User: The target is an unannotated protein from unclassified Lentimonas, possibly a single domain: MCFSASADEHGHEHEDTPLAEEMSAMGKPFKMLSRTFKKTPDPAKNAEYVAWAETFLKHTKLSAQYTPALVEKLEPAEQKKMEAAYQVAIKESVKTAEQLVVALKAEDYATAKKLLADLNSQKKKGHGKFQEDED

The starting nanobody is: QVQLQESGGGLVQPGGSLRLSCAASGRTISNYDASWFRQAPGKEREFVAVAFSIANATFYADSVQGRFTVSRDDAKNTVYLQMNSLKPEDTAVYYCAIPLGYRGSKPYYYWGQGTQVTVSS

Co-folded model of the target and the binder:
Amino acid sequence: MCFSASADEHGHEHEDTPLAEEMSAMGKPFKMLSRTFKKTPDPAKNAEYVAWAETFLKHTKLSAQYTPALVEKLEPAEQKKMEAAYQVAIKESVKTAEQLVVALKAEDYATAKKLLADLNSQKKKGHGKFQEDED
Amino acid sequence: QVQLQESGGGLVQPGGSLRLSCAASGRTISNYDASWFRQAPGKEREFVAVAFSIANATFYADSVQGRFTVSRDDAKNTVYLQMNSLKPEDTAVYYCAIPLGYRGSKPYYYWGQGTQVTVSS
Repeated sequence: MCFSASADEHGHEHEDTPLAEEMSAMGKPFKMLSRTFKKTPDPAKNAEYVAWAETFLKHTKLSAQYTPALVEKLEPAEQKKMEAAYQVAIKESVKTAEQLVVALKAEDYATAKKLLADLNSQKKKGHGKFQEDED
Repeated sequence: QVQLQESGGGLVQPGGSLRLSCAASGRTISNYDASWFRQAPGKEREFVAVAFSIANATFYADSVQGRFTVSRDDAKNTVYLQMNSLKPEDTAVYYCAIPLGYRGSKPYYYWGQGTQVTVSS
């Protein structure tokens, strides 16, 4: 899955696409959760963590409605194959995000930290596969 | 440079099964999709199946869906094609292929040498 956490590499592209908007909406909550869970999270702020995870989950689900721009450039047979790969990848991220919301509501921070690492791994793999190479 | 070596082809009766292997060397293939194609005599090479590098996703041509299963073992740098319920129309040379990039809208592949599968009574 692709994230536009800082929007720096994509500031040169047209930013009107619905998928780009969903990716932008996911970036800040994911960044805040990631920063929090690199340290010891404060349980007194747990409502914030849950809200960030729910926002992330909402926009991850909405992203499933769209096709990445790189995939749309491919010839139809390749587009069909890569769209199938995208849908499996985005569904994996939805499932992981759902588990994150549950773990945070339960204040199970060991599980939440592991799930955030899983989401980050999924983000890196999705970025490499569904985003155009810069080089 | 990558080298792809297919094995496991042979002669089998209709309804039978074969398992093809594609061992890769010279490059780790875990970050690449791994595909199977086939070419029957007098026909163009056609797509059979792909094991994507992400999310354990797979995709199949309609003609083999439900009968063939593609899988990968990245620790062994190997891709497999389990072929069940084989039919005479599955007779072809089967090729393993790794997409190394795209030229415009089309991928370009590095190809193995192929292994013959013959389904005949």

Where do they meet?

Model: Structures and binding outcomes here are all computed predictions, not measurements. With each chain numbered sequentially, the binder's CDR2 covers a helical patch of target Ala85, Val88 and Ala89, bordered by lysines. Binder Asp33 forms a salt bridge with target Lys129, while CDR3 reaches target Leu74, Glu75 and Glu78.

User: Is I54Y an improvement over the starting design?

Model: No, it's predicted to be a large step backward. Binder Ile54 in CDR2 nestles against target Ala89, Lys125, Lys129 and Phe130. With tyrosine, no reliable complex emerges, perhaps because this loop cannot accommodate the ring. The start remains the running best.

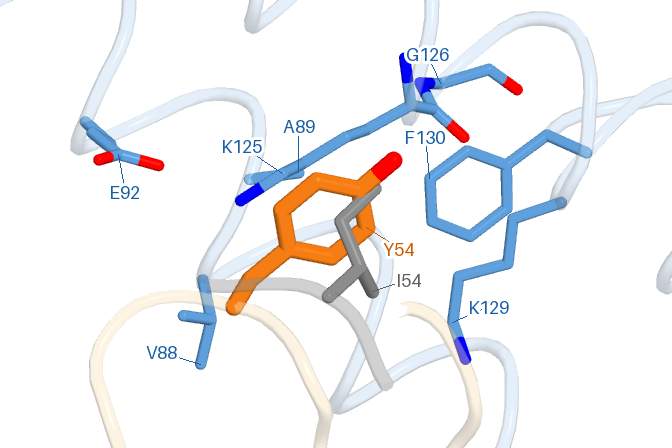
I54Y near target Ala89, Lys125 and Lys129, with the old side chain gray, the new one orange and target residues blue. Here and below, any dashes link polar atoms that lie close in one sampled model; the text follows the consensus of the predictions, so the two can differ.

User: Which way does S105G shift affinity?

Model: Upward; predicted affinity rises, making this candidate the running best. Binder Ser105 in CDR3 touches target Leu74 and Glu75. Glycine gives up that packing but keeps the backbone hydrogen bond to Glu75, possibly with less strain. Binder Ala57 also gains contact with target Ala85.

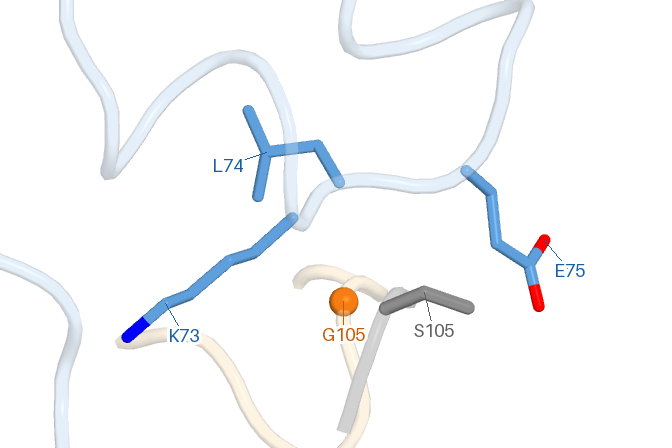
S105G beside target Lys73, Leu74 and Glu75.

User: What's the effect of F52W+I54Y?

Model: Negative, and strongly so in the prediction. Binder Phe52 in CDR2 lies against target Lys81, Met82 and Ala85, and binder Ile54 against target Ala89, Lys125 and Lys129. Enlarging both leaves no dependable placement, and tryptophan's share of the blame is unclear.

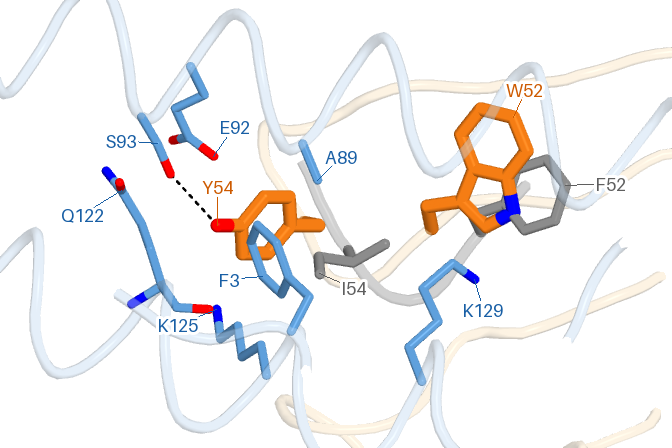
F52W+I54Y with target Ala89, Lys125 and Lys129.

User: Does I54Y alone weaken binding, now that the binder has Gly105?

Model: Yes, predicted binding falls sharply. Isoleucine's contacts with target Ala89, Lys125 and Lys129 again give way to an uncertain complex, so the CDR3 glycine offers no rescue.

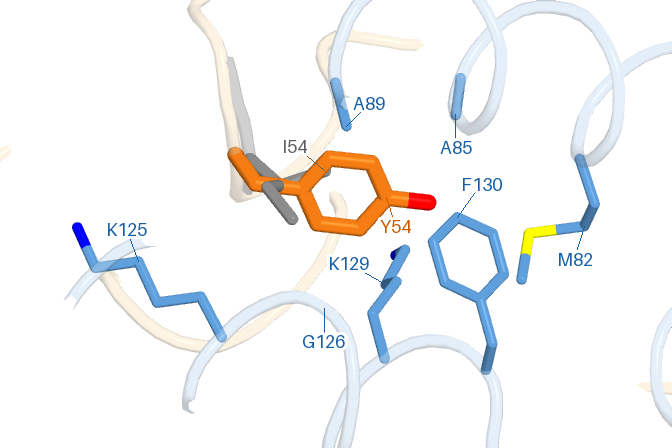
I54Y laid onto the earlier design's pose, near target Ala89, Lys129 and Phe130.

User: I need a binder at least as good as the running best. Does I54Y+A55P clear that bar?

Model: Yes, it's predicted to surpass it, and both substitutions carry forward. Binder Tyr54 still touches target Ala89 and Lys125 and makes a backbone hydrogen bond to Lys129. Binder Pro55 adds target Ala85 to alanine's contacts with Val88 and Ala89. Elsewhere, binder Tyr109 gains hydrogen bonds to target Glu78 and Lys81.

Only proline separates this candidate from the previous one, so it may shape the loop to accommodate tyrosine. Whether tyrosine itself helps is unresolved.

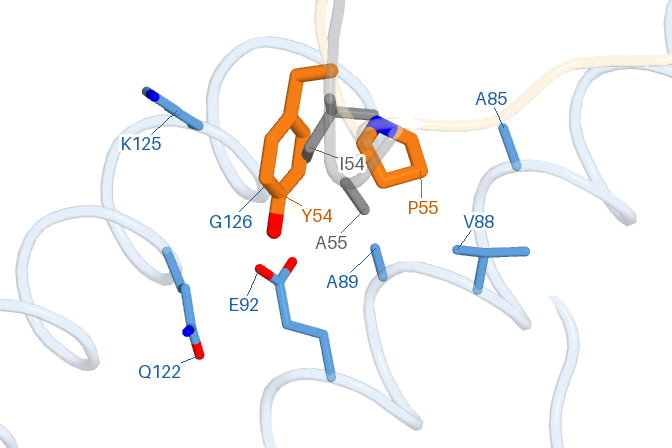
I54Y+A55P with target Ala85, Val88, Ala89 and Lys125.

User: Does F52Y+S53V improve on the running best?

Model: No, it's a predicted step backward. Binder Tyr52 keeps target Ala85 but trades Lys81 for Lys129. Binder Ser53 only grazes that lysine, and valine finds no lasting partner. Binder Tyr109 also loses its bond to target Lys81, which may contribute.

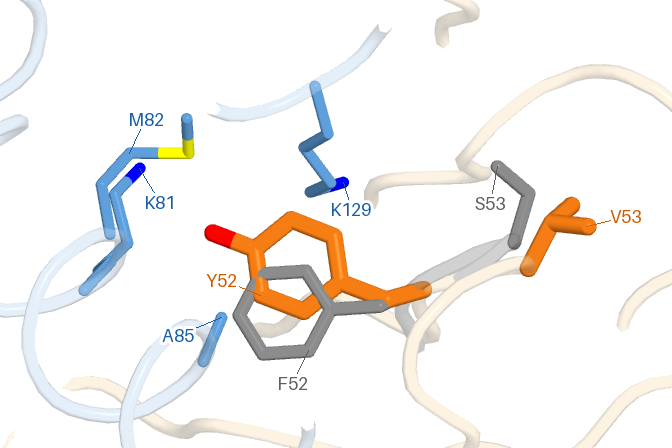
F52Y+S53V with target Lys81, Ala85 and Lys129.

User: In which direction does F52I+Y102S move affinity?

Model: Downward; computed affinity drops steeply. Binder Ile52 retains only target Ala85. In CDR3, binder Tyr102 rests on target Leu74 and Glu78 and hydrogen-bonds to the latter, while serine holds neither. Both hydrogen bonds from binder Tyr109 vanish too. Either smaller side chain could be responsible.

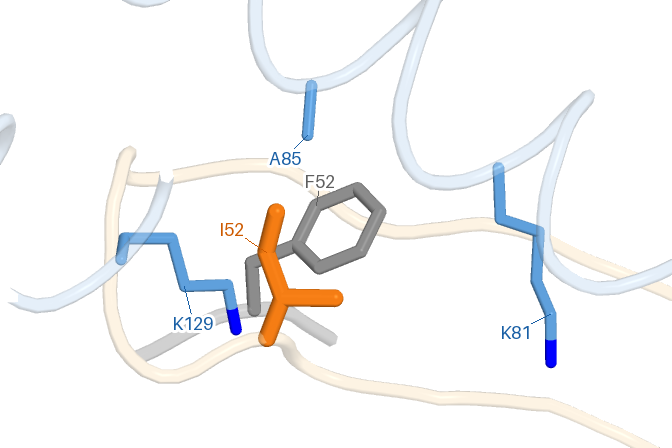
F52I with target Lys81, Ala85 and Lys129.

User: What does F52R do to binding?

Model: Negative, with a large predicted loss. The ring against target Lys81 and Ala85 is gone, and no convincing complex forms. Arginine probably suffers from bringing positive charge near target Lys81 and Lys129.

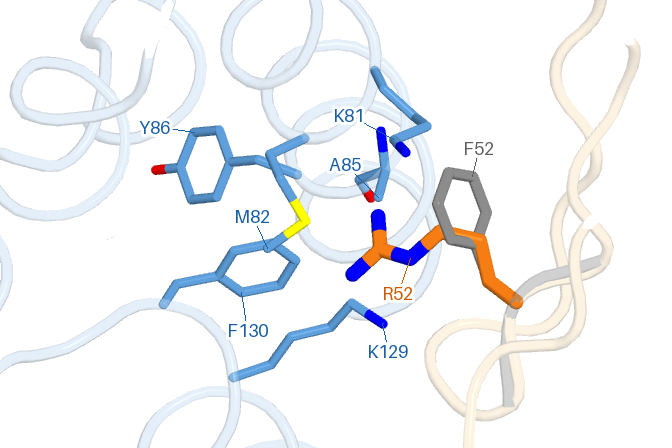
F52R laid onto the earlier design's pose, near target Lys81, Ala85 and Lys129.

User: Does D33R+F52Y weaken binding?

Model: Yes, severely, according to the prediction, and the binder's position becomes uncertain. Reversing binder Asp33's charge in CDR1 plausibly turns its attraction to target Lys129 into repulsion, though the ring against target Lys81 and Ala85 changes too.

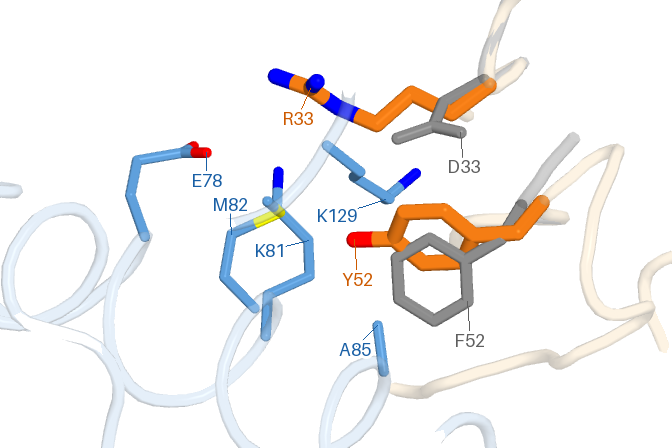
D33R+F52Y laid onto the earlier design's pose, near target Lys81 and Lys129.

User: Is F52E+Y109N at least as good as the running best?

Model: No, it's predicted to fall far short, with no trustworthy docking. It removes both the binder's Phe52 ring and the CDR3 tyrosine bonded to target Glu78 and Lys81. Burying glutamate against target Ala85 may be costly, but the two effects can't be separated.

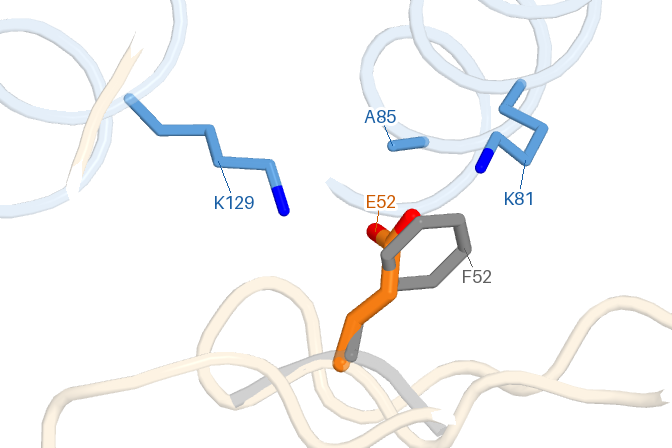
F52E with target Lys81, Ala85 and Lys129.

User: Is V50E+K106H an improvement?

Model: No, it's predicted to be on par, so neither substitution is kept. Binder Val50 in CDR2 hardly reaches target Lys81; glutamate forms a salt bridge with it but sits near the like-charged target Glu78. In CDR3, binder His106 keeps lysine's contact with target Glu75 and adds a hydrogen bond. Some packing on target Lys81 and Val88 disappears, so gains and losses may cancel.

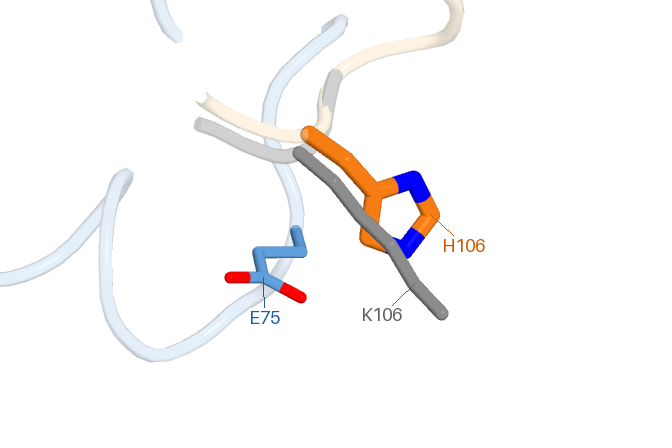
K106H beside target Glu75.

User: Predict how Y54K shifts affinity.

Model: Downward; expected affinity drops greatly, with no reliable arrangement. Binder Tyr54 lies against target Ala89 and Lys125, where lysine would lose the ring's broad surface and probably meet repulsion from target Lys125 and Lys129.

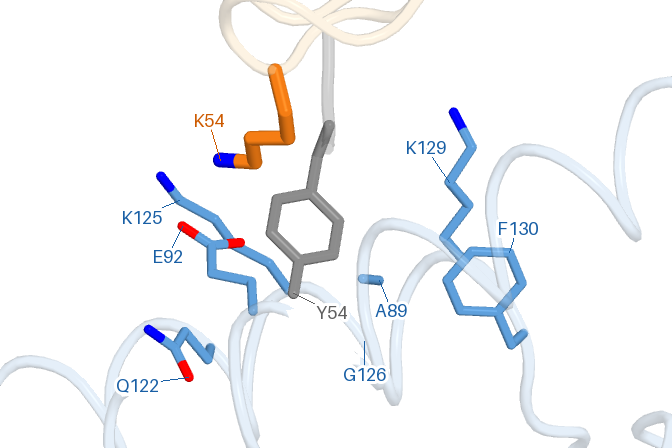
Y54K laid onto the earlier design's pose, near target Ala89, Lys125 and Lys129.

User: What's the effect of D33N+G105P?

Model: Negative, by a wide predicted margin, leaving the complex unresolved. Asparagine lacks the charge for the salt bridge to target Lys129, and proline may disrupt binder Gly105's backbone bond to target Glu75. Either could explain it.

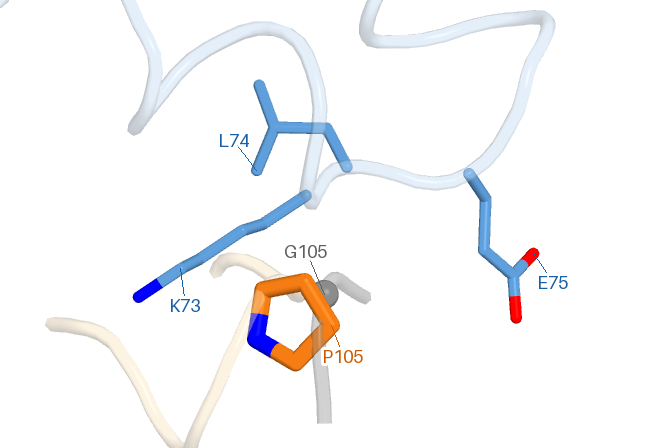
G105P laid onto the earlier design's pose, near target Leu74 and Glu75.

User: Does P55L weaken binding?

Model: Yes, modelled binding is much weaker. Binder Pro55 fits against target Ala85, Val88 and Ala89, whereas leucine meets target Lys91 and Glu92 as the nanobody shifts. Binder Tyr54 loses its bond to target Lys129, and binder Tyr102 leaves target Leu74. Leucine may be too bulky for proline's spot.

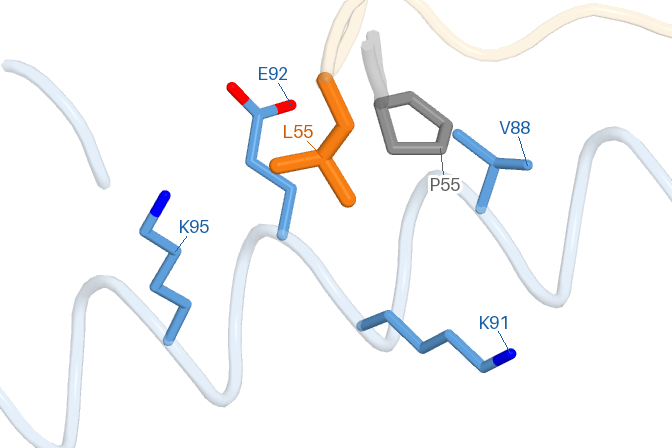
P55L with the old binder laid onto the new pose, near target Val88, Lys91 and Glu92.

User: Does A34M+F52W clear the bar set by the running best?

Model: Yes, it's predicted to surpass it, and it becomes the running best. Binder Trp52 keeps target Ala85 and exchanges Lys81 for Ala84 and Lys129. Binder Pro55 gains target Lys129 and binder Tyr102 gains target Met82, although binder Tyr109 loses its bond to target Glu78. The broader ring plausibly helps. Binder residue 34 in CDR1 has no stable target contact before or after, but methionine could act indirectly.

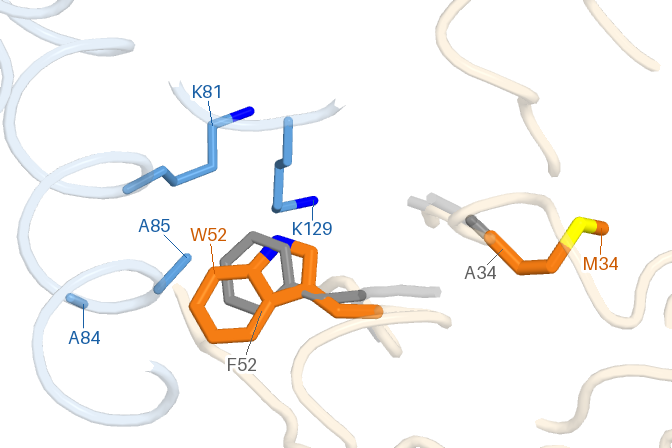
A34M+F52W with target Lys81, Ala84, Ala85 and Lys129.

User: Which design is best overall?

Model: The one carrying A34M+F52W+I54Y+A55P+S105G, predicted to bind far better than the start, with a confidently modelled interface: QVQLQESGGGLVQPGGSLRLSCAASGRTISNYDMSWFRQAPGKEREFVAVAWSYPNATFYADSVQGRFTVSRDDAKNTVYLQMNSLKPEDTAVYYCAIPLGYRGGKPYYYWGQGTQVTVSS

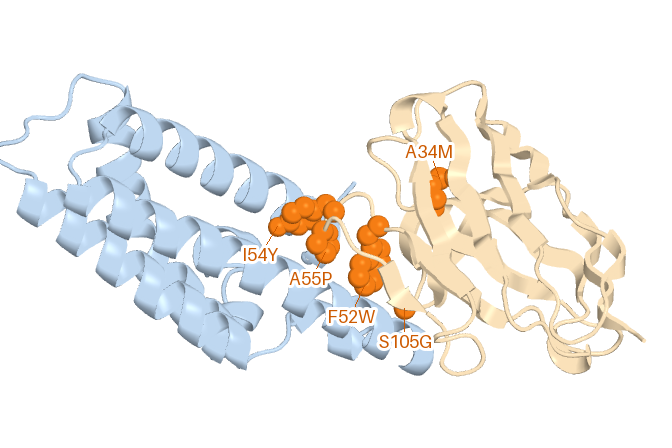
The whole final complex, with the target pale blue, the binder pale orange and side chains that differ from the start as orange spheres.

User: What does this target want from a binder?

Model: The predictions favor rings over its alanine-rich helical patch: binder Trp52, seen to help alongside Met34, plus Phe59 and Tyr54 paired with Pro55. They favor acidic partners for the bordering lysines, with binder Asp33 meeting target Lys129 and binder Asp62 meeting target Lys80. In CDR3, they favor binder Tyr102 against target Leu74, Glu78 and Met82, and a flexible binder Gly105 bonding to target Glu75's backbone.

They disfavor positive charge at binder positions 52 and 54, leucine at 55, and Tyr54 without the neighboring proline. Replacing binder Asp33, Tyr102 or Tyr109, or putting proline at 105, also looks risky, though that evidence comes only from paired substitutions.